The target is a DUF3876 domain-containing protein from Muribaculaceae.

Target sequence: MNQISKRVSPPRTYRKPEDLKKINYNREAEFVFKDGSTVYGYCDGKVSGELFYIEDTVHCGTYLIRQLERWRYL

Starting nanobody, numbered sequentially along the chain: QVQLVESGGGLVQAGGSLRLSCAASGRTDSLSAMGWFRQAPGKERESVAAILLRYGATHYADSVKGRFTISRDNSKNTVYLQMNSLKPEDTAVYYCAARGRVPIPSAGEYDYWGQGTQVTVSS

In silico complex, binder last:
Amino acid sequence: MNQISKRVSPPRTYRKPEDLKKINYNREAEFVFKDGSTVYGYCDGKVSGELFYIEDTVHCGTYLIRQLERWRYL
Amino acid sequence: QVQLVESGGGLVQAGGSLRLSCAASGRTDSLSAMGWFRQAPGKERESVAAILLRYGATHYADSVKGRFTISRDNSKNTVYLQMNSLKPEDTAVYYCAARGRVPIPSAGEYDYWGQGTQVTVSS
Repeated sequence: MNQISKRVSPPRTYRKPEDLKKINYNREAEFVFKDGSTVYGYCDGKVSGELFYIEDTVHCGTYLIRQLERWRYL
Repeated sequence: QVQLVESGGGLVQAGGSLRLSCAASGRTDSLSAMGWFRQAPGKERESVAAILLRYGATHYADSVKGRFTISRDNSKNTVYLQMNSLKPEDTAVYYCAARGRVPIPSAGEYDYWGQGTQVTVSS
């Protein structure tokens, strides 16, 4: 095992949309949608009328949970 | 709807410190983010620092990282910008700005702006 491999964090594991309710809102996450688009930000995991909210300091928006393909912590 | 009032600007020598305050009033429970922007004469306005009011996450321009700190009080109606190790290039009018919750037609943009406070850093 070389020194470089010991210092590299493993890739964050992708999670299913159904696990969104368990998101730790203190961590920034990557959200990948079925159309191939990606959104980064914070989310509290609450879904209302199929909508959930993602924001960072630059962008914010509401998204359809059924269009979310996968997500992961950064 | 939301009013923002800055204070704390002034004249300071290089290497000095200033603390800016921004008090928000009105329908502040509708805000998602607050931040500081600055504009020097002849330059475009630029983002300096911002904070997510619900999550506490922050972002800083590269030019101010390690020198400036954005914070908020417990009420989340007031944000501060602690500016340390000030340089002449930090001289600008500093604006407090706030973003409402989405969806809004111009989602992601800062919709509320203060009048600005002058910061002058002499060499």

All structures and binding outcomes here are computed rather than measured.

Round 1 makes S32->G in the binder's CDR1, where the serine hydrogen-bonds to target E55. With glycine in place, the target is predicted to be engaged less well than by the starting design. G32 only grazes E55, which instead forms a salt bridge with binder R101. The new pairing apparently does not make up for removing the serine side chain.

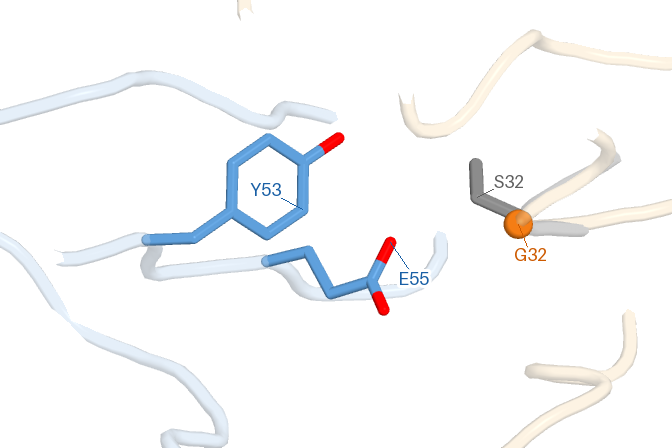
S32->G beside target Y53 and E55, with the old side chain gray, the new one orange and target residues blue. Each close-up shows one of several predicted models, with close polar atoms joined by dashes; only those that persist from model to model count as bonds in the text.

Round 2 turns to CDR2, where binder Y55 rests against target Y25, Y42, C43 and E55. Consider Y55->R, which is predicted to worsen binding sharply. No reliable bound arrangement emerges. A flexible, charged side chain probably suits this partly aromatic patch poorly, despite the nearby glutamate.

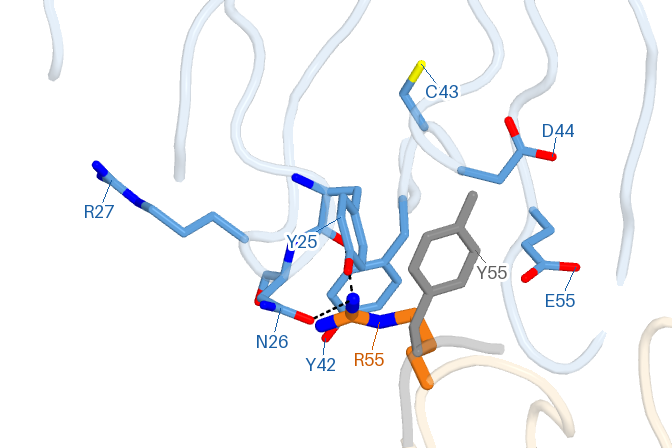
Y55->R near target Y25, Y42, C43 and E55.

Round 3 pairs Y55->I, at the same patch, with A107->I in CDR3, where alanine just brushes target C60. The predicted verdict is favorable, and both substitutions carry forward. I55 packs against target Y42 and I107 reaches target Y63, while binder R54 gains contact with target Y25 and binder S32 loses its bond to target E55. Branched hydrocarbon against tyrosine rings plausibly helps, but neither substitution can be credited alone.

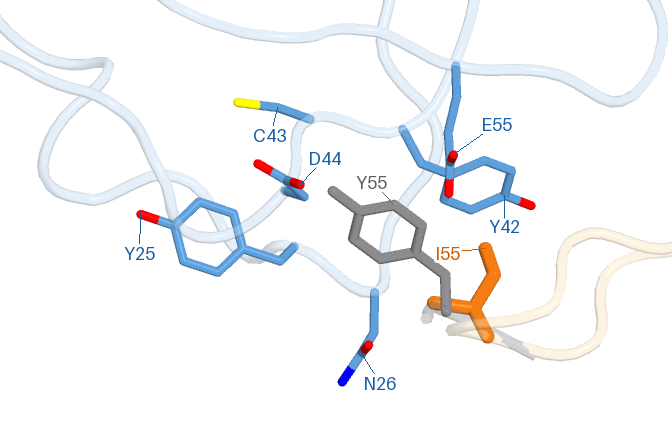
Y55->I near target Y25, Y42 and E55.

Round 4 combines L52->E and R99->M. Binder L52, in CDR2, lies against target Y42, E55, D56 and T57, while R99, in CDR3, hydrogen-bonds to the backbone of target D56, V58 and H59. Predicted affinity falls far below that of the best design so far. The complex has no dependable pose. Either change could be responsible: glutamate brings negative charge toward two acidic residues, and methionine cannot replace arginine's hydrogen bonds.

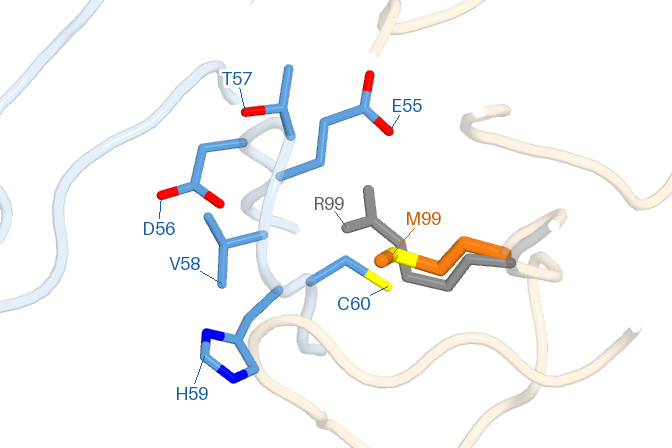
R99->M, overlaid on the earlier design's pose, along target E55 through C60.

Round 5 makes P103->S and I104->N in CDR3. Both original residues skim target T62, and the proline also skims target L51. The predicted binding call is essentially no change, and the pair is not kept. The polar replacements make the same marginal contacts, suggesting that these side chains contribute little.

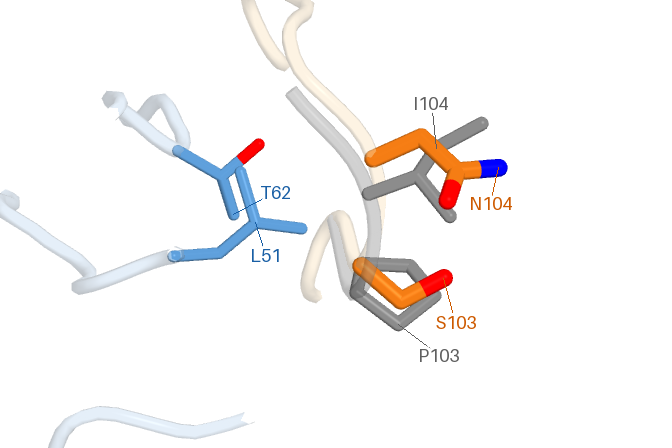
P103->S and I104->N near target L51 and T62.

Round 6 couples I104->S, again at the edge of target T62, with P105->D, replacing a proline that packs against target L51 and L64. Binding under this pair is predicted to be impaired. D105 loses both leucine contacts, and binder S106 loses its backbone bond to target T62. Since position 104 has already tolerated a polar residue, the likelier cause is a charge replacing proline on a hydrophobic patch.

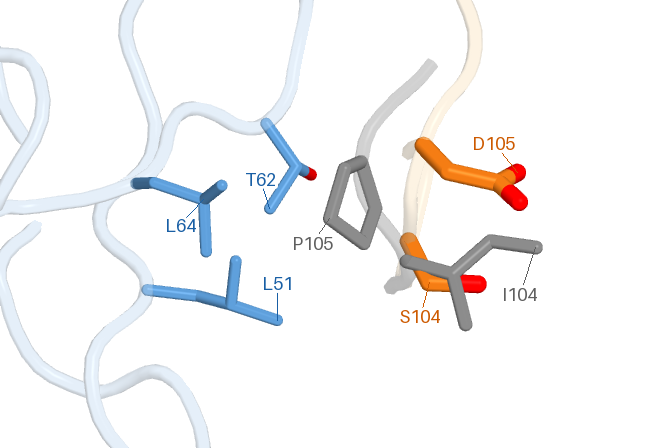
P105->D and I104->S near target L51, T62 and L64.

Round 7 tries I104->V, at that same marginal contact, with Y110->T in CDR3, where tyrosine hydrogen-bonds to the backbone of target T57. With both in place, predicted engagement is far worse than for the best design so far. V104 still skims target T62, but T110 makes no lasting contact, and binder R99 loses part of its hold on the target loop. Threonine is probably too short to stand in for tyrosine, though that substitution is not isolated.

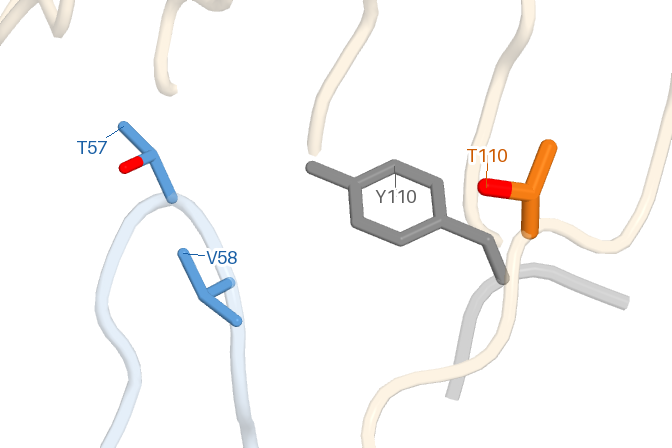
Y110->T near target T57 and V58.

Round 8 changes only binder L52, which sits against target Y42, E55, D56 and T57. Consider L52->N, which is expected to weaken binding greatly. No convincing pose is found. Asparagine is close to leucine in size and uncharged, so the position appears to need nonpolar packing, even among acidic neighbors.

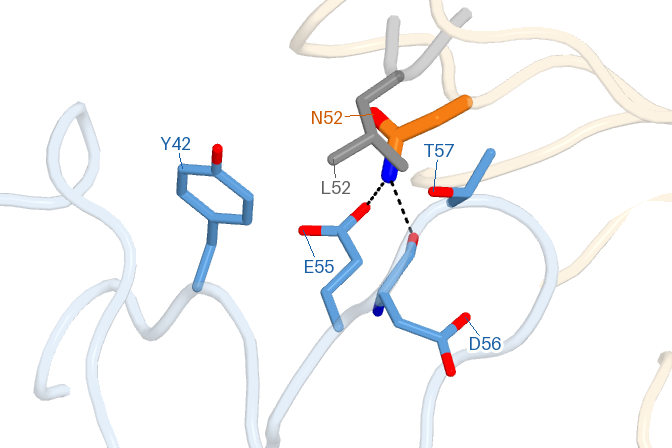
L52->N among target Y42, E55, D56 and T57.

Round 9 makes A50->G in CDR2, removing a methyl group that packs against target T57. Looking at this substitution, the computed verdict is strongly unfavorable. G50 hardly reaches T57, and no other contact changes. The methyl may complete a snug fit, or glycine may loosen the binder's backbone.

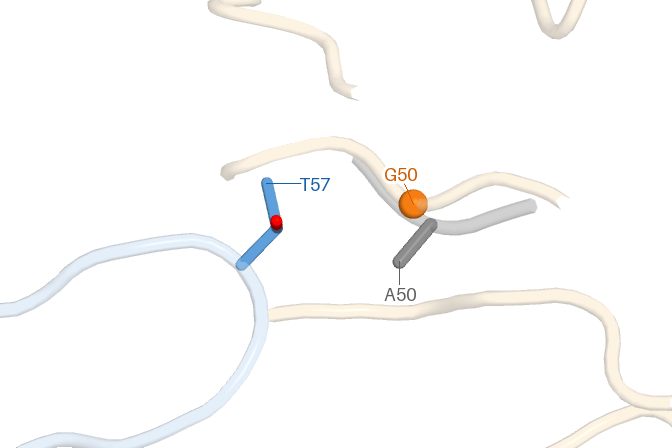
A50->G beside target T57.

Round 10 introduces G108->F in CDR3, where glycine forms a backbone-to-backbone hydrogen bond with target C60. Modelled affinity drops steeply relative to the best design so far. That bond survives, but binder V102 loses its contacts with target G61 and T62, and binder R54 leaves target D44. The added ring may distort a loop that relies on glycine's small size and flexibility.

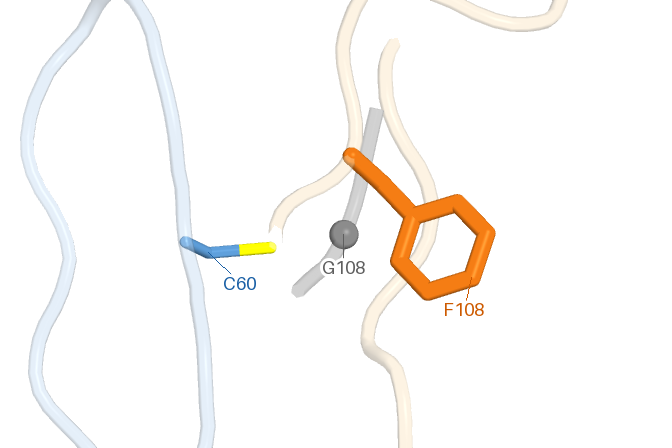
G108->F beside target C60.

Round 11 joins A50->L, at the contact with target T57, to I107->D, where isoleucine packs against target Y63. The predicted call is a large loss. The binder has no well-defined placement. Leucine may overfill the space beside T57, and aspartate puts charge at a hydrophobic contact, but their effects cannot be separated.

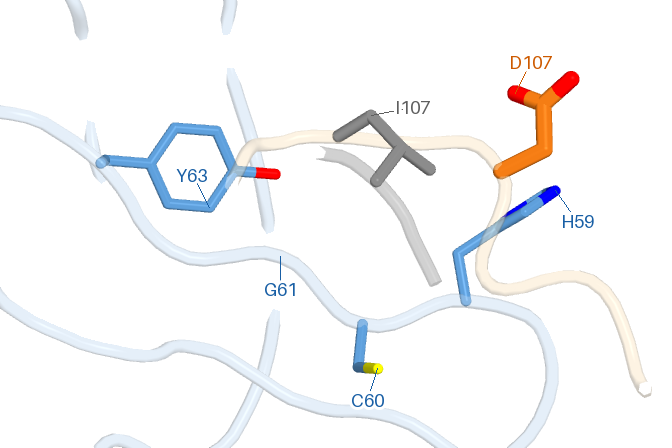
I107->D, overlaid on the earlier design's pose, near target H59, C60, G61 and Y63.

Round 12 makes L52->R, replacing the leucine on target Y42 and E55 through T57, and G100->W in CDR3, where glycine grazes target C60. Binding is predicted to be severely impaired. The pose is again unresolved. Tryptophan may crowd the loop, but acidic, neutral polar and basic replacements of L52 have now all accompanied large losses, consistent with a need for hydrophobic packing.

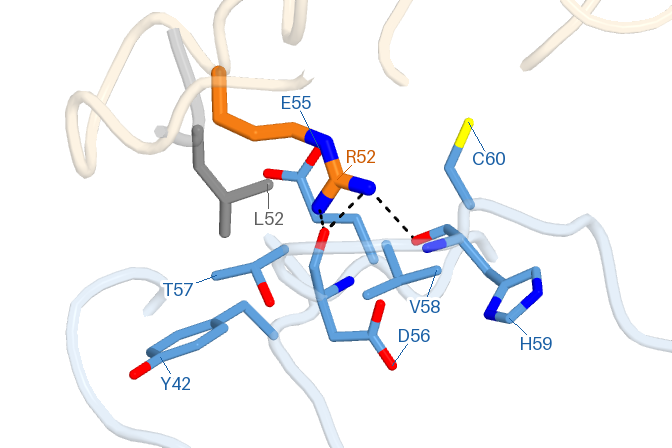
L52->R near target Y42 and E55 through C60.

Round 13 tests S106->Y in CDR3, where serine pairs its backbone with that of target T62. With tyrosine in place, the target is predicted to be engaged far less well. The backbone bond remains, yet binder V102 loses its own bond to T62, and binder P105 and I107 come off target L51 and Y63 respectively. A bulky ring seems to unseat the surrounding loop.

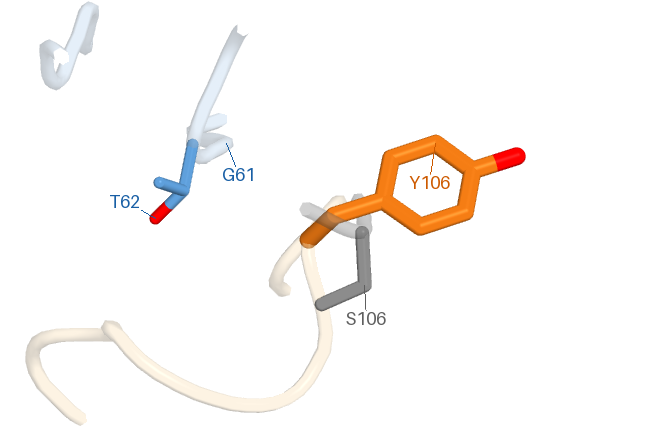
S106->Y beside target G61 and T62.

Round 14 addresses R54 in the binder's CDR2, which hydrogen-bonds to target N26 and the backbone of Y25 and C43, and lies against Y25 and D44. Consider R54->N, which is predicted to improve binding and carries forward. N54 keeps only the packing on Y25. However, binder I55 now also reaches Y25, binder S32 hydrogen-bonds to target Y53, and binder I107 meets target H59. The shorter, neutral side chain may let the loops settle better, outweighing the lost hydrogen bonds.

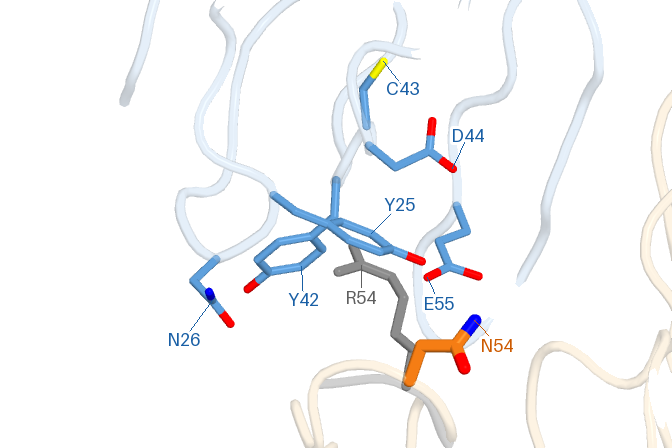
R54->N near target Y25, N26, C43 and D44.

Round 15 makes S106->F, at the binder's backbone pairing with target T62. The predicted verdict against the updated best design is heavily unfavorable. F106 loses that bond and only brushes target C60 through T62, while binder P105 leaves target L51. Both aromatic replacements fare badly, which points to bulk as the problem.

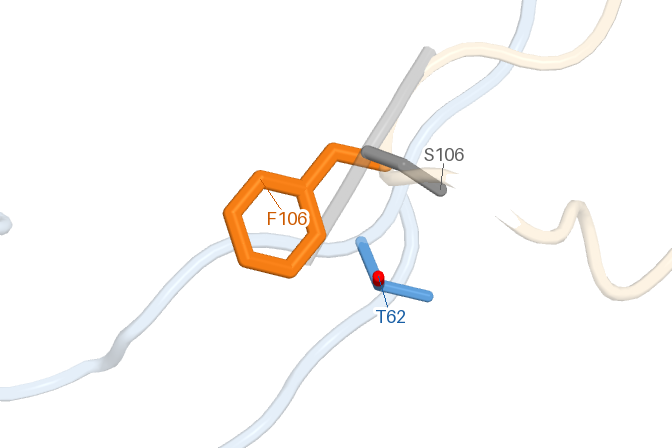
S106->F beside target T62.

Round 16 combines I55->W and Y110->N. Binder I55 packs against target Y25 and Y42, while binder Y110 bonds to the backbone of target T57 and rests on T57 and V58. Predicted affinity is far below that of the best design so far. No trustworthy pose results. Tryptophan may be too large and asparagine too short, with no way to apportion the effect.

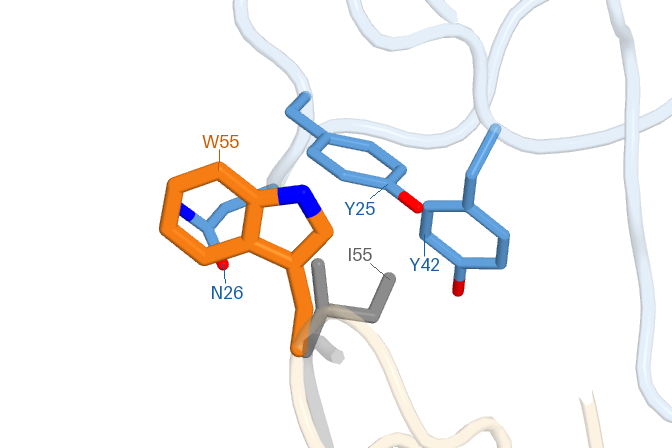
I55->W, overlaid on the earlier design's pose, near target Y25, N26 and Y42.

Round 17 pairs I107->S with G108->F, changing the binder residues that pack on target H59 and bond to the backbone of target C60. The computed call is a major loss. Neither replacement holds a steady contact, and binder V102 detaches from target G61 and T62. G108->F was already damaging alone in the predictions, so serine's share is unclear.

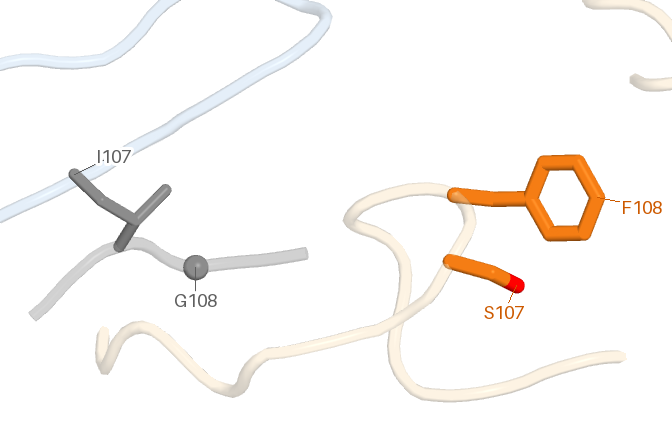
I107->S and G108->F, with the earlier binder overlaid on the new pose and no target residue near enough to draw.

Round 18 makes P105->T, replacing the binder proline that rests on target L51. Binding is predicted to be impaired. T105 forms a backbone hydrogen bond to target T62 and binder I104 takes over the L51 contact, but binder S106 loses its bond to T62. As with aspartate at this position, losing proline's rigid, nonpolar ring probably shifts how the loop meets the strand.

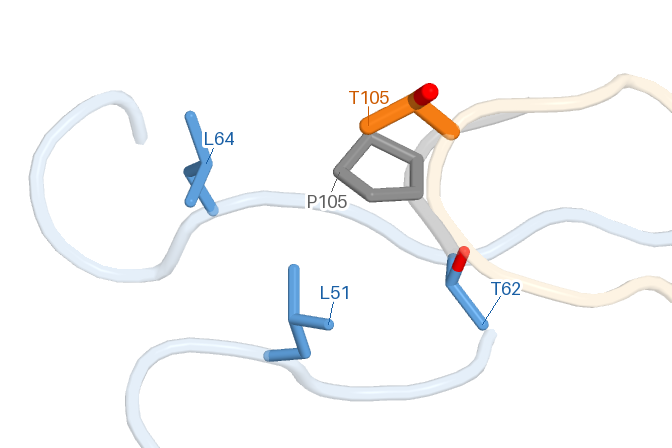
P105->T near target L51, T62 and L64.

The best design overall comes from round 14 and carries R54->N, Y55->I and A107->I. It is predicted to bind better than the starting design, with moderate confidence in the modelled interface.

Its sequence is: QVQLVESGGGLVQAGGSLRLSCAASGRTDSLSAMGWFRQAPGKERESVAAILLNIGATHYADSVKGRFTISRDNSKNTVYLQMNSLKPEDTAVYYCAARGRVPIPSIGEYDYWGQGTQVTVSS

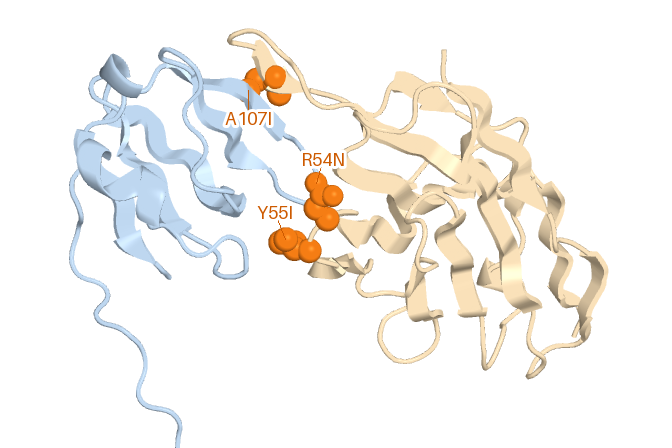
The final complex, with the target pale blue, the binder pale orange and side chains that differ from the start as orange spheres.

For this target, the predictions favor a close fit around its D56 to H59 loop. On the binder, that means a small alanine at 50 and a hydrophobic leucine at 52, avoiding polar or charged replacements for the leucine. R99 and Y110 reach the loop's backbone and appear worth keeping, although each was changed only alongside another substitution. Serine is preferred to glycine at 32. Near target Y25 and Y42, the favored combination is a short, neutral asparagine at binder 54 and isoleucine at 55, where arginine fares badly.

Along target C60 to T62, the predictions favor a CDR3 that preserves the backbone bonds made by binder V102, S106 and G108. That calls for proline at 105 against target L51, small residues at 106 and 108 with no aromatic rings, and probably a hydrophobic side chain at 107. Binder positions 103 and 104 appear the most forgiving.